The target is the pG1 pseudoGTPase domain of Rho GTPase-activating protein 190 from Drosophila melanogaster. The site centres on a helix near the domain's C-terminal end, together with neighbouring helices, strands and loops.

Target sequence: SGSDRTLNLLIVGSEHLASDLLNDIRICTGSKGEYIYENQTYYLNYRIANGDMEAFKAIDVYSSGLICVYSNQQSFETLKDNLERTLLCNLELEDKFENLPIVLVYQPQDLKENEVEYLRNEGMRLSEMLHCDFIDHTQNHQKYVYDILNIVILSLKLTEMKSYEPYPSNHTDL

Starting minibinder, 80 residues: QQYLSEEAVRELRRFMQEKARGFSKRDRDMLNRFFDLVFDDMGGGPIPVEQMRQLVYLFAKAAKNPRFLDIFEEFIARRS

A model of the two together, with the target as the first chain:
């Protein structure tokens, strides 16, 4: 086995949305929070932030990733405002936030197709603007959870890729 | 939502490798590792185009070479 790794994930959203998502994740991964991904064991620690400004101020810049969930126009606007303020308020930490995996998750509560389509497109636009991942809700809840966790982990691996150059360069480091 | 099949992702790999022939050895090696990760971690497809775009964006940022994203967008444009 490779080295074990602890990931600290912040779930951002309204209290019931974030709790529902965490419950879905725990059904799929078990109570120990162990997740095996490509022969690597990850220990997943979760913390819920309910989307208000104080919760976003508690975002630890050492967090491994953010999973942000919305369901309707109001929760989308609240999430958008908090993400934008968090990113702008940390200009001196801009490089660290550029490398923080963020996954935007749409979990619709309204069954009208045109409203679902509109809010999906709003989330996709936000993900393009913030350069973060977007996961749409699917009817297969197991696949939905695995999609979220897999993309967070893959995004983290990609942001860290430069740290794993197996071919040594003759570069003089400072 | 549009998807790239496994065949399309293999075509993307070939396309990006060809466009990157003039890049540094470091950049070419990183591109190979990127696609190795995609195939190892996601089976090479099918994958939503937007999800692949974000993965290429993260890769281009890690490689400090934004031309990788431009090459991806050229590939997508040719398919539409």

The binder engages this site with its second and third helices. On helix 2, M30, F34 and M42 rest against target M161, L158 and L154, respectively. Helix 3 adds L55, L58 and F59 to the same largely hydrophobic surface, while Q54, Y57 and K61 reach a more polar region around target H131 and E98.

All structures and binding outcomes here are computed predictions, not measurements. Each design makes one change to the incumbent, the best design so far, and is compared with it.

## Design 1: D40->P

Relative to the incumbent, D40->P is likely detrimental to binding. Binder D40, on helix 2, only grazes target E38, and the proline variant cannot be placed reliably on the target. Proline restricts the backbone and removes an amide hydrogen, but the contacts do not establish a cause.

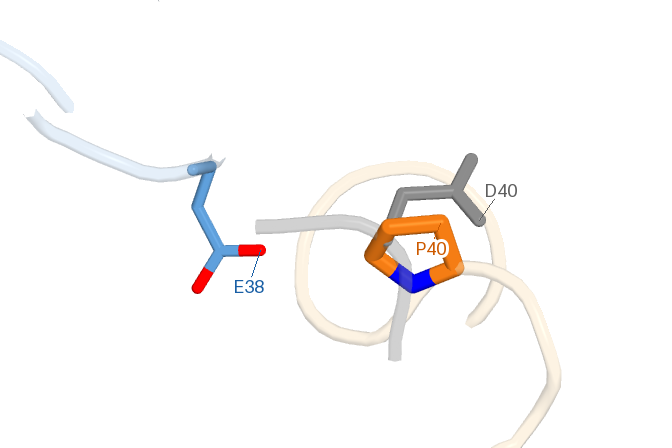
D40->P near target E38, with the old binder laid onto the new pose, the old side chain in gray, the new in orange and the target in blue. Only one of the repeated predictions is pictured each time, with dashes for its possible hydrogen bonds; a bond that most other predictions lack is treated as absent in the text.

## Design 2: R33->Y

The modelled interaction of the R33->Y variant loses strength against the incumbent. Binder R33, on helix 2, brushes target M161 and Y164. With a rigid, neutral ring replacing the flexible cation, the binder's position becomes uncertain, which such light contacts do not explain.

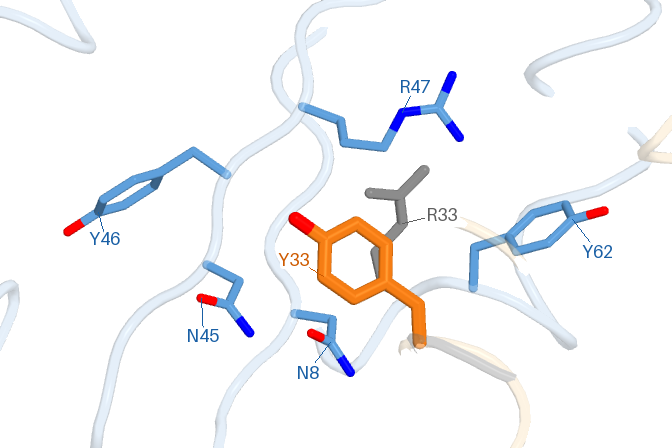
R33->Y with target N8, N45, Y46, R47 and Y62, the old binder overlaid on the new pose.

## Design 3: M30->R

Let's talk about M30->R. It is predicted to hurt binding. Binder M30, on helix 2, lies against target M161, whereas the arginine variant has no dependable placement. A charged group plausibly suits this nonpolar contact less well than methionine does.

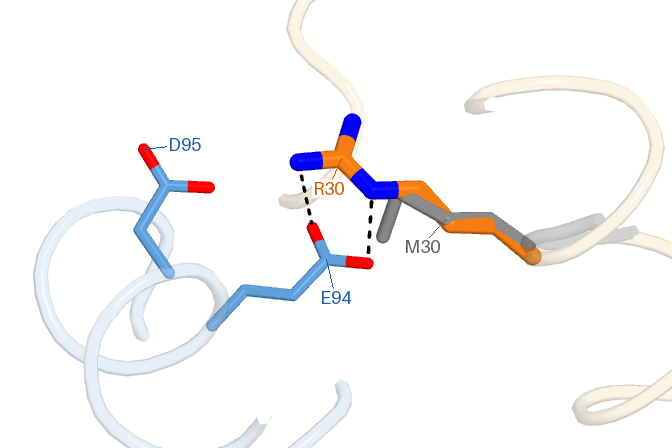
M30->R with target E94 and D95, the old binder overlaid on the new pose.

## Design 4: Y57->T

Y57->T is expected to leave a weaker binder. On helix 3, binder Y57 leans on target H131, and with the short, branched threonine the complex is no longer modelled confidently. Losing reach toward the histidine may contribute.

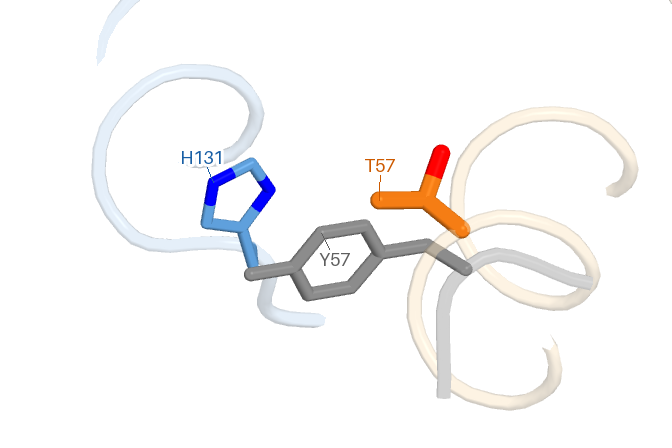
Y57->T beside target H131.

## Design 5: Y57->R

Compared with the incumbent, Y57->R is likely harmful to binding. Arginine is long enough in principle to take over tyrosine's contact with target H131, yet no trustworthy pose emerges, leaving the cause open.

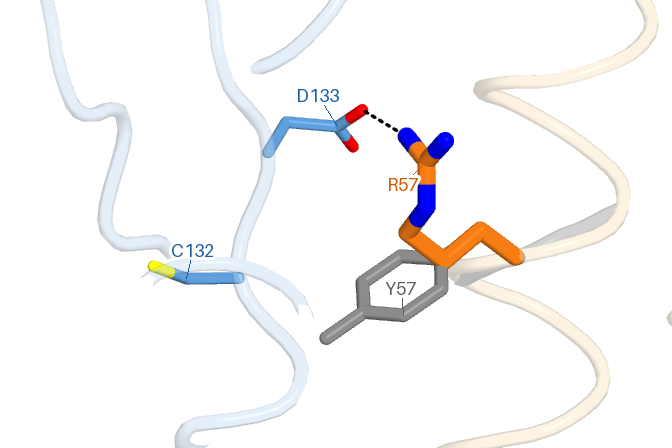
Y57->R with target C132 and D133, the old binder overlaid on the new pose.

## Design 6: R33->N

With R33->N, the computed interaction is weaker than the incumbent's. A short, neutral amide replaces the arginine that skims target M161 and Y164, and the resulting placement is too uncertain to interpret. The starting sequence remains the incumbent.

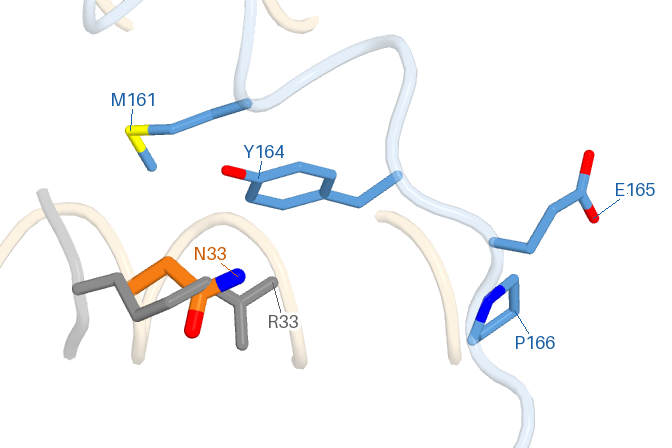
R33->N with target M161, Y164, E165 and P166.

## Design 7: L58->K

Consider L58->K. It is predicted to help binding, and this design becomes the incumbent. Binder L58, on helix 3, sits against target S155 and L158. Lysine keeps both contacts while adding a hydrogen bond to S155 and a salt bridge with target D133.

Its hydrocarbon stem apparently does the leucine's job while its charged tip finds polar partners beside the hydrophobic patch. That seems to outweigh the packing lost between binder Q51 and target I151, and between binder Q54 and target C132.

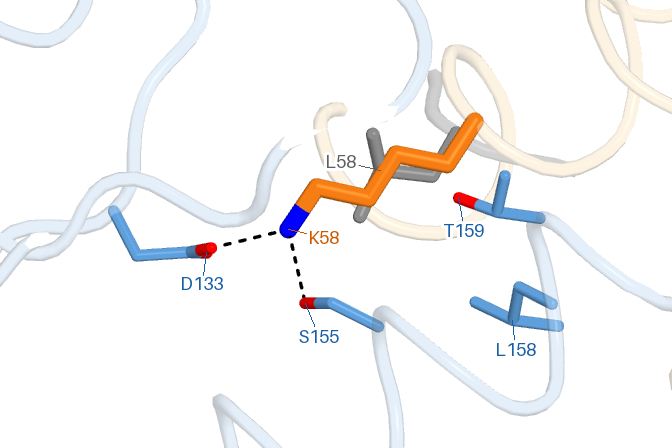
L58->K among target D133, S155, L158 and T159.

## Design 8: Y57->R

Made alongside K58, Y57->R leaves an about equally good binder in the prediction and is not retained. Arginine lies against target H131 as tyrosine does, but the pose shifts. Binder Y3 gains a hydrogen bond to target Q139, and binder Q51 and Q54 recover their lost packing. In exchange, binder L37 and F59 part from target K157 and M161, and binder K61 loses its hydrogen bond to the backbone of target E98.

The same change fares worse in design 5, so K58 may anchor the interface enough to tolerate it.

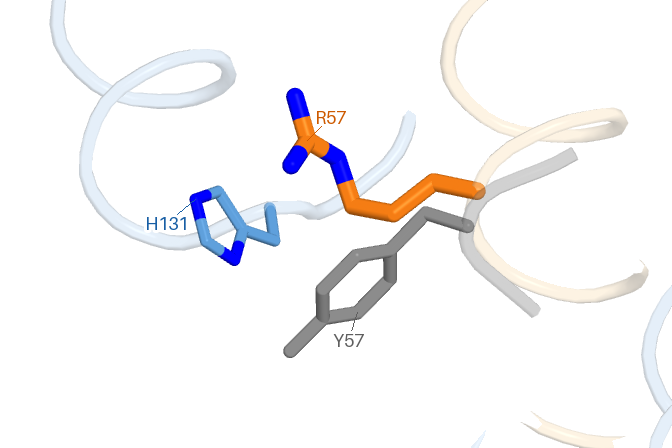
Y57->R beside target H131.

## Design 9: K64->I

K64->I is likely neutral for binding relative to the incumbent, which stays in place. Neither side chain at this binder loop position holds a consistent target contact. The pose moves, bringing binder K25 into hydrogen bonds with the backbone of target T172 and L174, while binder E50 and K61 lose their packing with target E128 and E98. These gains and losses may roughly cancel.

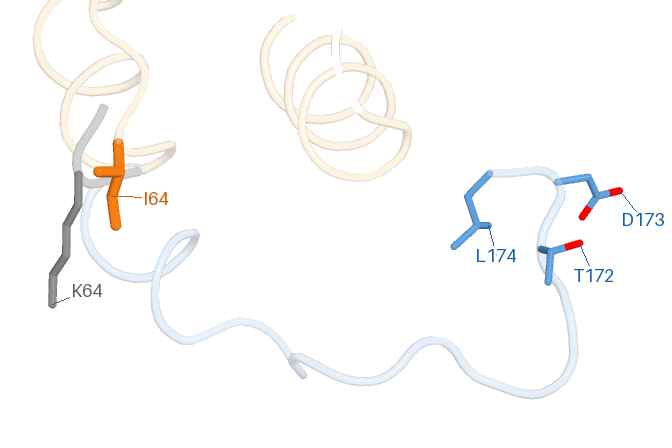
K64->I with target T172, D173 and L174.

## Design 10: R33->L

The predicted interaction of the R33->L variant loses a great deal of strength. In the incumbent, binder R33 rests on target Y164; with leucine, no reliable pose is found. Tyrosine, asparagine and leucine all lack a long, flexible stem with a polar tip, which may matter here, though this contact alone does not explain so large a drop.

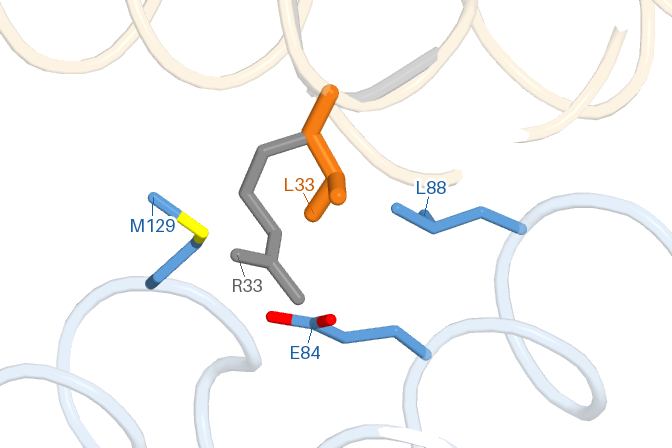
R33->L with target E84, L88 and M129, the old binder overlaid on the new pose.

## Design 11: D40->P

Now take D40->P with K58 present. It is predicted to help binding slightly and is carried forward. Proline settles against target E38, which aspartate only grazes, and removing a negative charge near that glutamate may be useful. There are costs: binder D41 loses its salt bridge with target K157, and both D41 and M42 of the binder come away from target L154.

Design 1 makes the same change without K58 and fares worse, so the value of this proline depends on the rest of the binder.

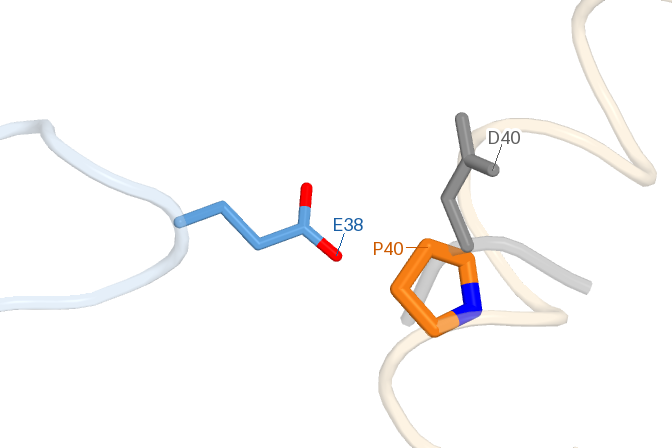
D40->P beside target E38.

## Design 12: E50->S

E50->S is expected to leave a stronger binder, and it joins the incumbent. Binder E50, on helix 3, presses against target E128, putting like charges close together. The small, neutral serine hardly reaches that glutamate, and binder Q51 regains contact with target I151. Relief of repulsion is the likely explanation: a contact can cost more than it contributes.

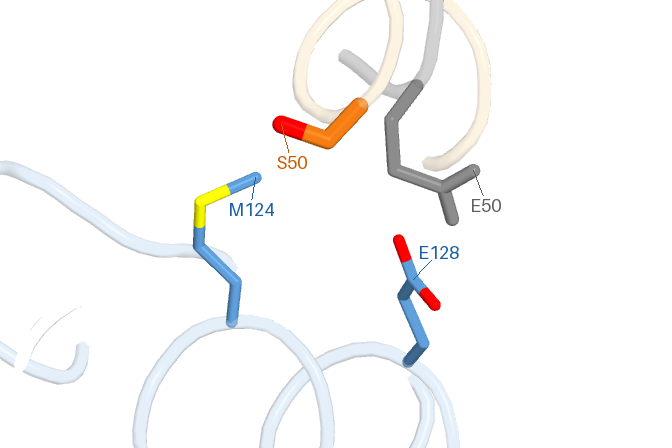
E50->S with target M124 and E128.

## Design 13: R33->Q

The modelled interaction of the R33->Q variant keeps about the strength of the incumbent, so R33 stays. Arginine now lies against target M161, whereas glutamine only brushes M161 and Y164. As the pose shifts, binder D41 gains packing with target E38, while binder M30, K58 and A62 lose theirs with target M161, L158 and K162, respectively.

Glutamine's flexible, polar side chain may be an adequate substitute for arginine. However, the other replacements at position 33 are made on earlier incumbents, so the surrounding sequence could also account for this tolerance.

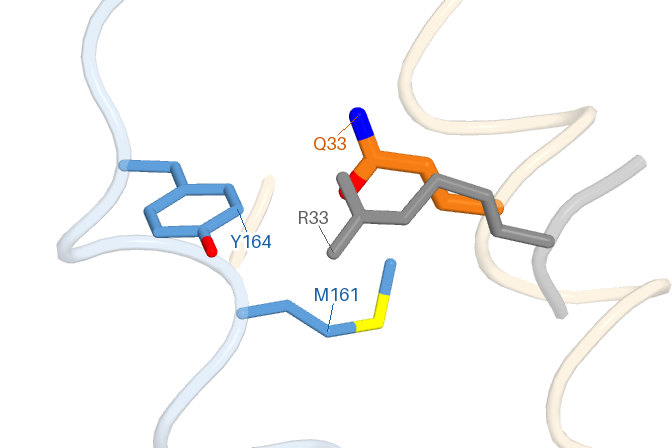
R33->Q beside target M161 and Y164.

## Design 14: D41->Y

D41->Y is likely to be highly beneficial for binding relative to the incumbent, and it is kept. Binder D41, on helix 2, by now rests only against target Y37. Tyrosine extends across target N150, I151 and L154, and its backbone forms a hydrogen bond to target Y37. Binder Q51 gives up its own contact with I151.

The ring probably succeeds by covering nonpolar surface that a short carboxylate cannot, including L154, where packing is lost in design 11. Removing another negative charge near target E38 may also help.

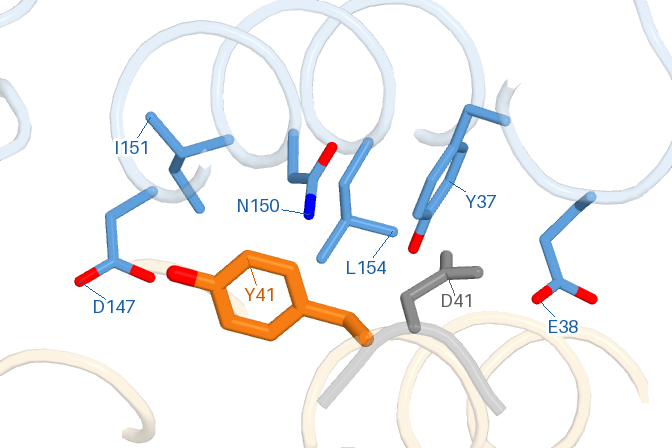
D41->Y among target Y37, E38, D147, N150, I151 and L154.

## Design 15: L37->W

Let's turn to L37->W. It makes little difference to predicted binding and is not kept. Binder L37, on helix 2, touches target K157, and the larger tryptophan also reaches target L158 and M161. Binder R26 and M30 gain contacts with target S163, but binder D29 and M30 lose theirs with target Y164. The added bulk appears to redistribute contacts without a net benefit.

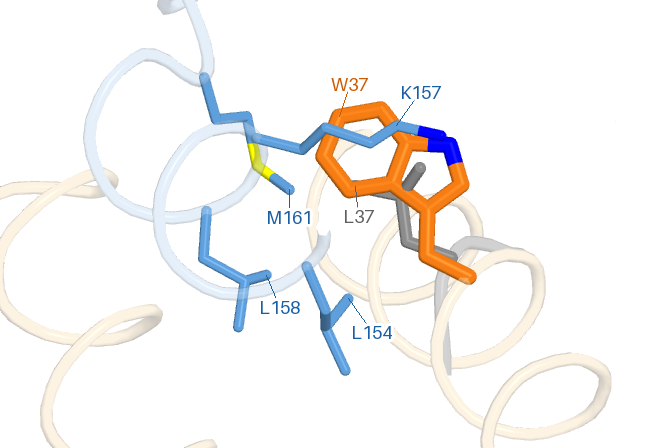
L37->W among target L154, K157, L158 and M161.

## What the predictions favor

The best overall is design 14, which combines L58->K, D40->P, E50->S and D41->Y. Its interface is modelled confidently, and it is predicted to bind far better than the start.

Final sequence: QQYLSEEAVRELRRFMQEKARGFSKRDRDMLNRFFDLVFPYMGGGPIPVSQMRQLVYKFAKAAKNPRFLDIFEEFIARRS

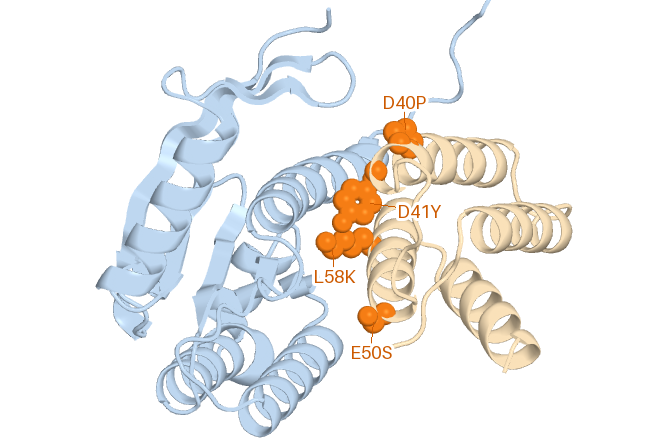
The whole final complex, with the target in pale blue, the binder in pale orange and side chains that differ from the start as orange spheres.

The predictions favor nonpolar cover over target I151, L154, L158 and M161. Binder M30, F34, L55, F59 and A62 supply much of it, and tyrosine at position 41 extends it with the largest single gain. Around that core, they favor matched charges: binder K58 pairs with target D133 while preserving its packing, and binder K61 pairs with target E98. A small, neutral residue suits position 50, opposite target E128, and binder Q54 and Y57 hold the edge at target H131.

The predictions argue against acidic side chains facing target E38 or E128, arginine at binder position 30 and threonine at 57. Position 33 does best with a flexible, polar side chain, arginine or in one setting glutamine, and poorly with tyrosine, asparagine or leucine. Extra bulk at binder position 37 and a hydrophobic residue at 64 bring no clear gain. Proline at 40 is slightly favorable and arginine at 57 is tolerated when K58 is present, but without that lysine the predictions favor avoiding both.